# Editing a nanobody against DOPA 4,5-dioxygenase

The surface this nanobody covers on DOPA 4,5-dioxygenase consists of two helical stretches and a short loop, with a mix of small, aromatic and polar side chains.

Target sequence: MILRLPGLTSPPDSRQPTPMVPQESSSFMTDPASAYHAHIYFDQDSREAALTLREQVAAAFPDLEIGRFHEREVGPHPKWSCQIAFPLEAFGTLIPWLMANRGSLTIFLHPLTGDDLADHRDLACWLGREETLKLEMFGA

Starting nanobody: DVQLQESGGGLVQAGGSLRLSCAASGSISSNDAMGWWRQAPGKEREFVARIIMFVYIKLADSVKGRFTISIDSAENTLALQMNRLKPEDTAVYYCFAIIGNLYWGQGTQVTVSS

Predicted complex (target, then binder):
């Protein structure tokens, strides 16, 4: 089995947010965020389930960047975590698959718009039990 | 516990075709994933193709336009149709399935001669 283990931190994503100017040929459509992070949350008791889920993502979604398996709290995350970075094009396949395959693990999902506070507070999405993030690092 | 049985490998001349099959011993549901990775001698394993929800197909760039993947859910069988084969396609092909857990087949050899 081959696992592609992508970068170790949240990659810098879109250097600028997409401007709020609709395309002229399709003015009712807006550009969604082009990149997203999903964080598999776990702890000592669910560690093996998280490793299993990580392996499944690597096997079925080979182009996604899968971050380090953090067995400690890092950044804003109140639990141990592993990041999956993915583009908008993968959203419609990956997210329903995670819904069905995450078991009891919480997945914290957010876009990368260039505004870290908004991304983690206002645009946050939770699969499973919501957690309280450490948002003070973003100026909250 | 799921078992995967691969078949259809063999020797074929460049430009030829082969059809690989992978039979799963358990039921395949719409949220299961199945696919293929391959490993050539002395190289790391590489992704070939996978299908999720019977319709969401991903193919490696190196096989797009030449390989087709499909599932027969009634027979719990994954197929990989390989056309216009090249010597570079020579590898052991491993079926995988994610059905609760991740399962791998034992591999089937594909050899493409010039």
């Amino acid at each position: 089995m081959i696992l592609r283990l992508p970068g170790l931190t949240s990659p810098p994503d879109s250097r600028q947010p997409t401007p709020m100017v609709p395309q002229e040929s399709s003015s009712f459509m807006t550009d969604p965020a082009s990149a997203y992070h999903a964080h598999i949350y776990f702890d000592q008791d669910s560690r093996e389930a998280a490793l299993t889920l990580r392996e499944q993502v690597a096997a079925a979604f080979p182009d996604l960047e899968i971050g380090r398996f953090h067995e400690r709290e890092v950044g804003p995350h109140p639990k141990w975590s592993c990041q999956i970075a993915f583009p908008l094009e993968a959203f419609g396949t990956l997210i329903p698959w995670l819904m069905a395959n995450r078991g009891s693990l919480t997945i914290f999902l957010h876009p990368l718009t260039g505004d870290d506070l908004a991304d983690h507070r206002d645009l946050a999405c939770w699969l499973g039990r919501e957690e309280t993030l450490k948002l003070e690092m973003f100026g909250a | 516990d799921v078992q995967l049985q691969e078949s259809g490998g063999g020797l074929v001349q460049a430009g030829g075709s082969l059809r690989l099959s992978c039979a799963a011993s358990g039921s395949i549901s719409s949220n299961d994933a199945m696919g293929w990775w391959r490993q050539a001698p002395g190289k790391e394993r590489e992704f070939v193709a996978r299908i999720i929800m019977f319709v969401y197909i991903k193919l490696a760039d190196s096989v797009k336009g030449r390989f087709t993947i499909s599932i027969d859910s009634a027979e719990n069988t994954l197929a990989l149709q390989m056309n216009r084969l090249k010597p570079e396609d020579t590898a052991v092909y491993y079926c995988f399935a994610i059905i609760g857990n991740l399962y791998w087949g034992q591999g089937t050899q594909v050899t493409v001669s010039s």

All structures and binding outcomes here are computed, not measured. Numbering is sequential along each chain rather than by an antibody scheme. Target residues are always marked as such; all others are the binder's. Each mutant is built from and compared with the best design so far, and its edits carry forward only where stated.

## Mutant 1: p.Asn31Phe and p.Lys58Ala

Asn31 in CDR1 touches target Ala100 and makes a backbone hydrogen bond to target Asn101. Lys58 in CDR2 lies against target Pro62 and Asp63, forming a salt bridge with the latter. Would these edits make the binder better?

Prediction: Probably not; it looks worse. Neither new residue holds a steady contact, though Asp32 now meets target Asn101. The lost contacts may explain the decline, but neither edit can be blamed alone.

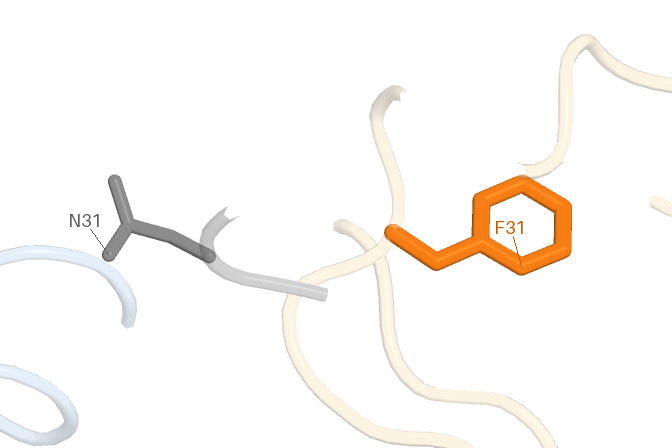
p.Asn31Phe, with the old binder overlaid on the new pose: old side chain gray, new orange, and no target residue (blue in other close-ups) near enough to draw. Here and below, any dashes link polar atoms that lie close in one sampled model; only those that persist from model to model count as bonds in the text.

## Mutant 2: p.Arg50Lys and p.Lys58Arg

Arg50 in CDR2 rests against target Ala60 and hydrogen-bonds to its backbone, while Lys58 pairs with target Asp63. Is swapping them an upgrade or a downgrade?

Prediction: A large downgrade, with no reliable pose. Both positions stay positive, which suggests that side-chain geometry matters beyond charge.

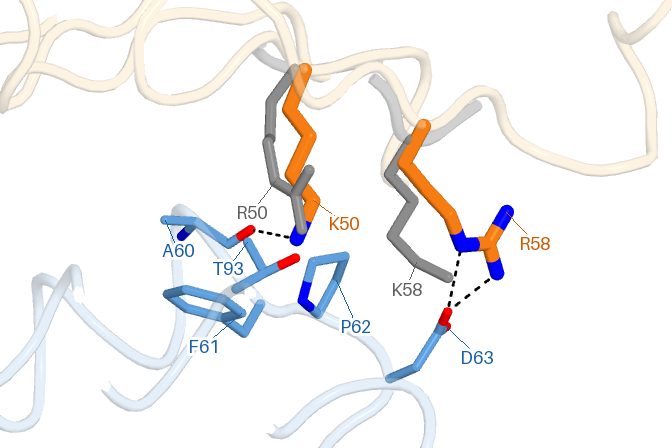
p.Arg50Lys and p.Lys58Arg with target Ala60, Pro62 and Asp63.

## Mutant 3: p.Arg50Phe and p.Phe96Asn

Arg50 bonds to the backbone of target Ala60, and Phe96 in CDR3 covers target Ala59 and Ala60. What happens to binding when both change?

Prediction: Modelled binding falls sharply, and the binder's placement is uncertain. Losing a hydrogen-bond donor, a hydrophobic cover or both could be responsible.

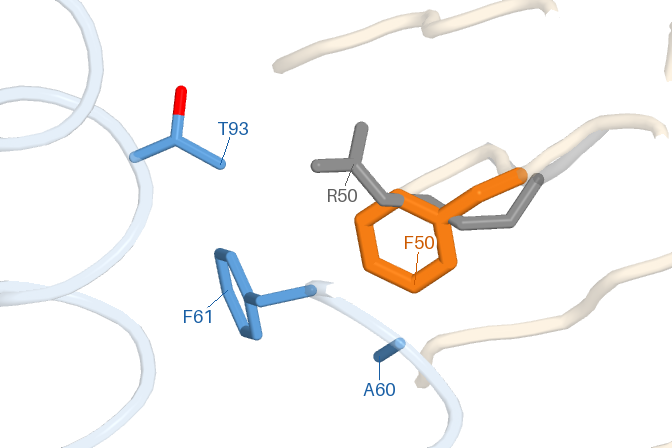
p.Arg50Phe, overlaid on the earlier pose, with target Ala60, Phe61 and Thr93.

## Mutant 4: p.Phe96Met and p.Leu102Tyr

Phe96 covers the target's alanine pair, while Leu102, also in CDR3, meets target Glu55 and Ala59. Would these replacements help?

Prediction: Probably not; the mutant looks far worse. No convincing complex emerges. Both edits reshape the packing around target Ala59, which may need a close fit.

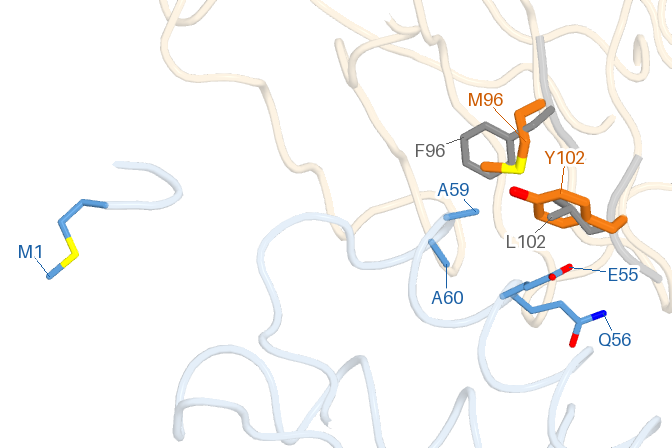
p.Phe96Met and p.Leu102Tyr with target Glu55, Gln56, Ala59 and Ala60.

## Mutant 5: p.Lys58Tyr

Lys58 touches target Pro62 and forms a salt bridge with target Asp63. Is tyrosine an upgrade or a downgrade?

Prediction: Neither; a sideways move. Tyr58 touches both residues without the salt bridge, so packing may be enough here.

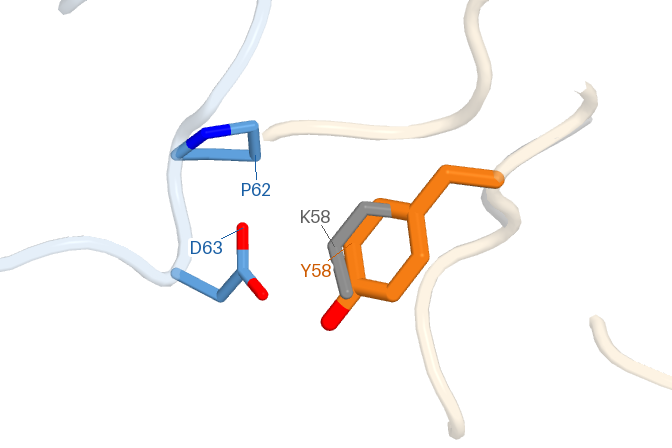
p.Lys58Tyr with target Pro62 and Asp63.

## Mutant 6: p.Ser29Thr and p.Asp32Ser

Neither Ser29 nor Asp32, both in CDR1, steadily contacts the target. What happens to binding with these edits?

Prediction: Computed binding increases, and both edits carry forward. The new residues also lack steady contacts, so the contacts do not explain the gain, and neither edit earns sole credit.

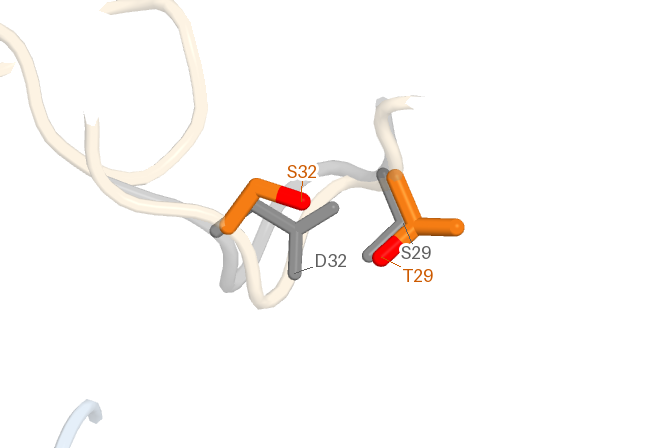
p.Ser29Thr and p.Asp32Ser, with no target residue near enough to draw.

## Mutant 7: p.Phe96Met and p.Gly100Glu

Phe96 sits over target Ala59 and Ala60, and Gly100 in CDR3 makes a backbone hydrogen bond to target Gln56. Would this pair improve the binder?

Prediction: Probably not; it looks worse. Glu100 keeps the backbone bond, while Met96 reaches only target Ala59. Framework Trp37 loses its hydrogen bond to that alanine's backbone, and Lys58 leaves target Pro62. Either edit may have loosened the surrounding fit.

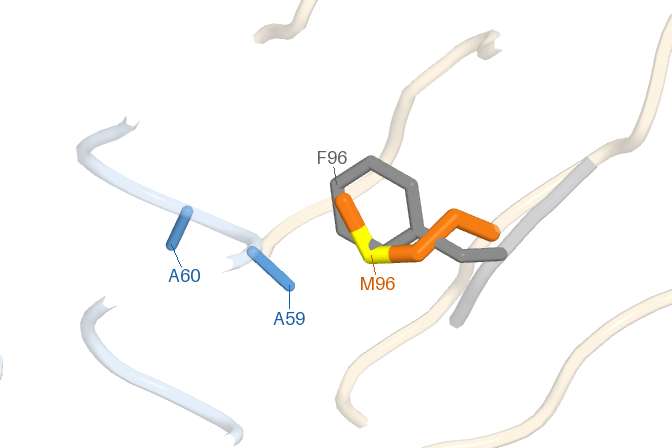
p.Phe96Met with target Ala59 and Ala60.

## Mutant 8: p.Lys58Leu

In the best design so far, Lys58 touches target Pro62 and pairs with target Asp63. Is leucine an upgrade or a downgrade?

Prediction: Neither; it fares about the same. Leu58 keeps only the proline contact, again suggesting that the salt bridge is dispensable.

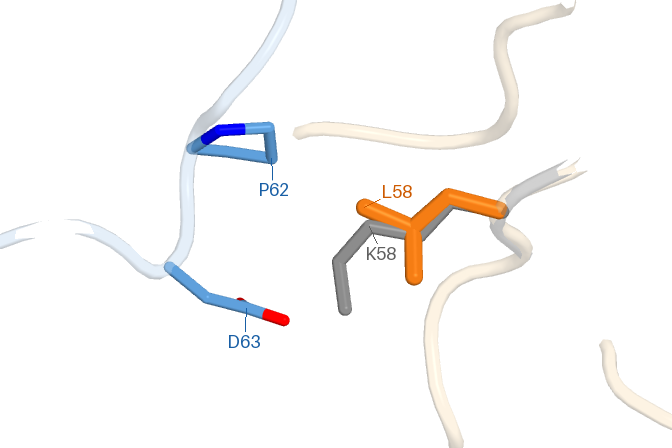
p.Lys58Leu with target Pro62 and Asp63, the old binder overlaid on the new pose.

## Mutant 9: p.Phe96Leu and p.Leu102Asp

Phe96 and Leu102 share target Ala59, and Leu102 also meets target Glu55. What happens to binding when both are replaced?

Prediction: Binding is expected to drop steeply, and no dependable pose is found. Aspartate might repel target Glu55, and leucine may not fill the ring's space.

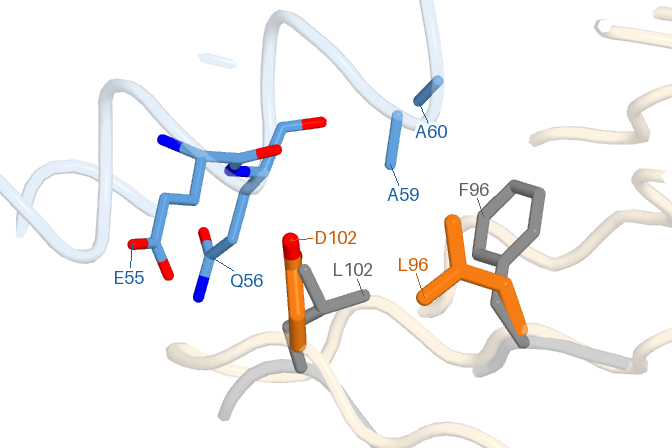
p.Phe96Leu and p.Leu102Asp, overlaid on the earlier pose, with target Glu55, Ala59 and Ala60.

## Mutant 10: p.Arg50Phe

Arg50 both touches target Ala60 and bonds to its backbone. Would phenylalanine alone make the binder better?

Prediction: Probably not; it looks far worse. This single edit leaves the binder without a credible placement, plausibly because the ring cannot replace arginine's hydrogen bond.

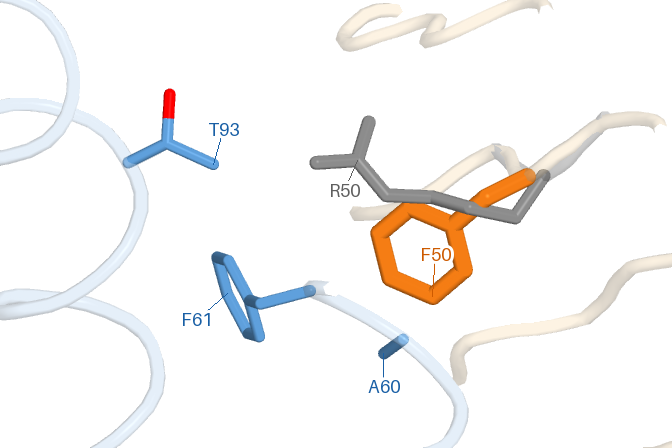
p.Arg50Phe, overlaid on the earlier pose, with target Ala60, Phe61 and Thr93.

## Mutant 11: p.Phe96Val

Phe96 spans target Ala59 and Ala60. Is valine an upgrade or a downgrade?

Prediction: A severe downgrade, with the pose left in doubt. Hydrophobicity alone seems insufficient: target alanines protrude little, so the binder probably has to supply the reach.

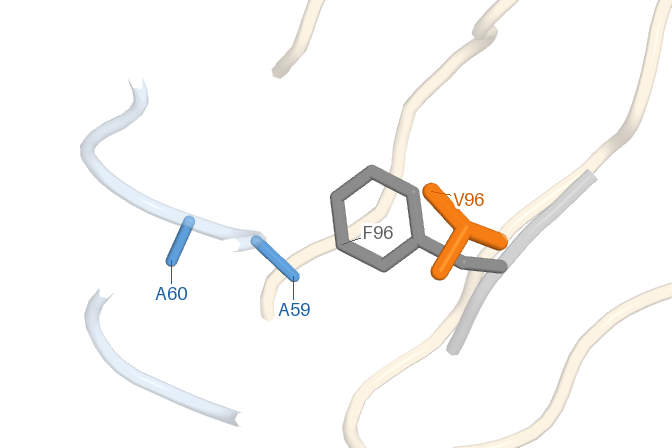
p.Phe96Val with target Ala59 and Ala60.

## Mutant 12: p.Leu102Phe

Leu102 lies against target Glu55 and Ala59. What happens to binding with phenylalanine there?

Prediction: Modelled binding decreases greatly. Phe102 keeps both contacts and adds target Gln56, but Gly100 loses its backbone bond to that glutamine. The ring may crowd CDR3, so an extra contact need not mean a better fit.

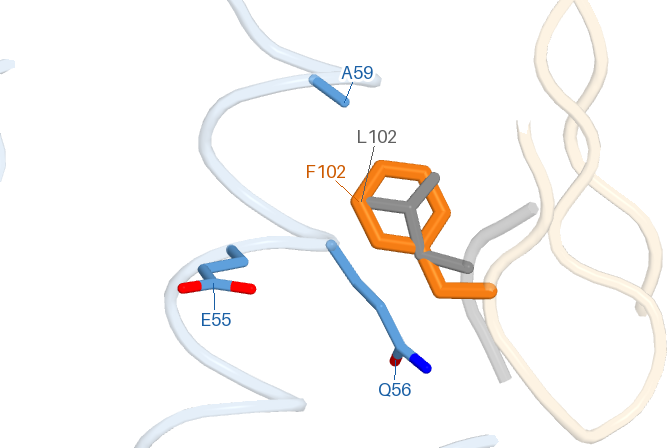
p.Leu102Phe with target Glu55, Gln56 and Ala59.

## Mutant 13: p.Phe96Ser

Phe96 offers a broad nonpolar surface to target Ala59 and Ala60. Would serine improve the binder?

Prediction: Probably not; it looks much worse. No trustworthy pose results, likely because a small polar side chain leaves the alanines uncovered.

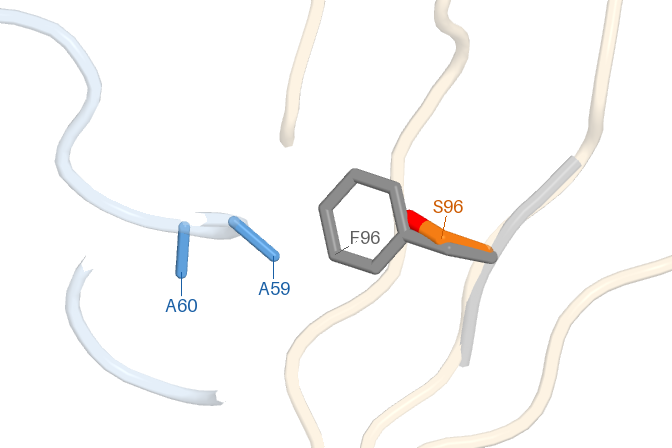
p.Phe96Ser, overlaid on the earlier pose, with target Ala59 and Ala60.

## Mutant 14: p.Ile99Asn

Ile99 in CDR3 has no lasting contact with the target. Is asparagine an upgrade or a downgrade?

Prediction: An upgrade, and it carries forward. Asn99 makes no steady contact either, but the pose shifts. Ser32 gains hydrogen bonds to target Trp97 and Asn101, while Asn31 releases target Ala100 and Asn101, and Met53 leaves target Pro96. The benefit appears indirect, perhaps arising from how the loops settle.

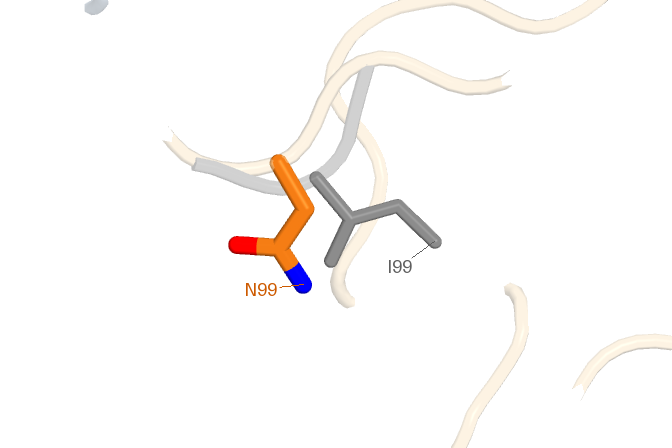
p.Ile99Asn, with no target residue near enough to draw.

## Mutant 15: p.Arg50Lys and p.Ile98Lys

Arg50 bonds to target Ala60, and Ile98 in CDR3 nestles against target Gln56 and Trp97. What happens to binding with lysine at both?

Prediction: Computed binding falls heavily, and the complex cannot be placed with confidence. Lys50 may miss arginine's bonding geometry, and Lys98 may bury a charge; their effects are not separated.

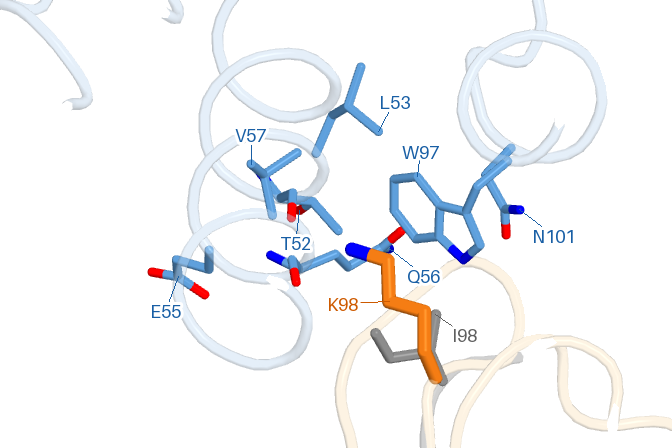
p.Ile98Lys, overlaid on the earlier pose, with target residues including Gln56 and Trp97.

## Mutant 16: p.Asn101His

The binder's own Asn101, in CDR3, only grazes target Thr52 and Gln56. Would histidine make the binder better?

Prediction: Probably not; it looks essentially unchanged. His101 settles against target Thr52, a contact that apparently adds little.

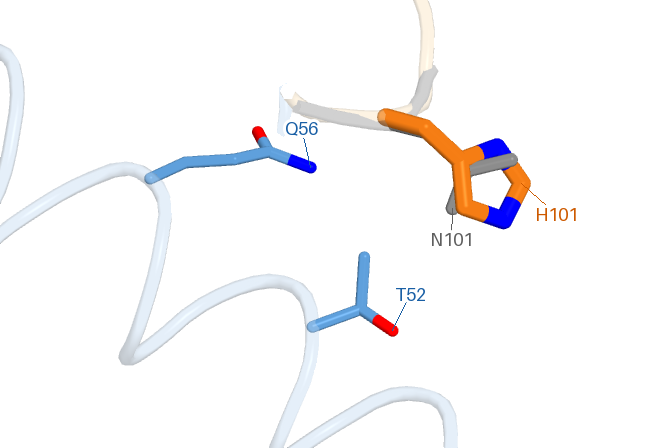
p.Asn101His with target Thr52 and Gln56.

## Mutant 17: p.Met53Gly and p.Tyr56Asn

In CDR2 of the best design so far, Met53 touches target Trp97 and Tyr56 touches target Thr93. Is this pair an upgrade or a downgrade?

Prediction: An upgrade, and both edits are kept. Gly53 has no steady contact, Asn56 hydrogen-bonds to target Thr93, and Ile52 leaves that threonine. Ser32 adds a backbone hydrogen bond to target Trp97. Smaller side chains may let these polar groups approach, though neither edit is tested alone.

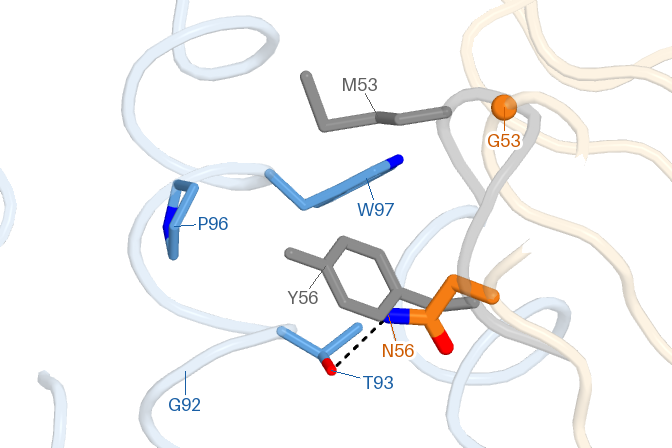
p.Met53Gly and p.Tyr56Asn with target Thr93, Pro96 and Trp97.

## The resulting design

Mutant 17 is the overall best, carrying p.Ser29Thr, p.Asp32Ser, p.Met53Gly, p.Tyr56Asn and p.Ile99Asn. It is predicted to be far better than the start, with a confidently modelled interface.

Final nanobody: DVQLQESGGGLVQAGGSLRLSCAASGSITSNSAMGWWRQAPGKEREFVARIIGFVNIKLADSVKGRFTISIDSAENTLALQMNRLKPEDTAVYYCFAINGNLYWGQGTQVTVSS

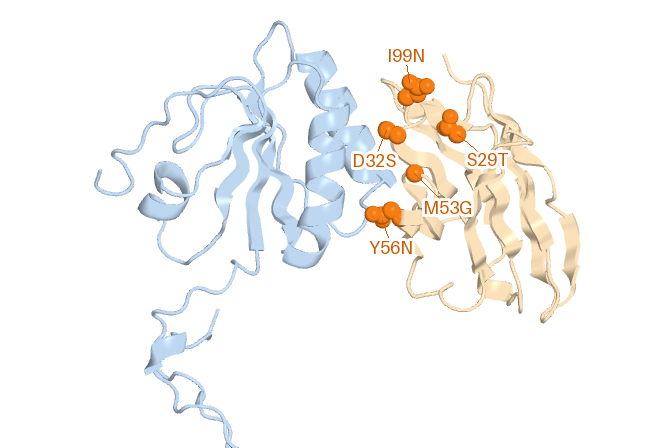
The final complex, target pale blue and binder pale orange, with side chains that differ from the start as orange spheres.

## What this target wants from a binder

The predictions favor a close fit around target Ala59 and Ala60: phenylalanine at binder position 96, leucine at 102, and Arg50 and Trp37 hydrogen-bonding to the target backbone. Nearby, they retain hydrophobic Ile98 against target Gln56 and Trp97, and the backbone bond from Gly100 to target Gln56. Phe47 meets target Pro62, and Ile52 meets target Phe61 and Trp97, though neither is varied, nor is Trp37.

Toward target Thr93, Trp97 and Asn101, the favored design uses small hydrogen-bonding residues, Ser32 and Asn56, each introduced alongside another edit. Asn99 seems to help indirectly. Binder position 58 accepts lysine, tyrosine or leucine, all of which reach target Pro62.

The predictions argue against smaller or polar residues at binder position 96, an aromatic ring at 102, and replacing Arg50. New charges at 98, 100 and 102 also look unwelcome, although that evidence comes only from paired edits.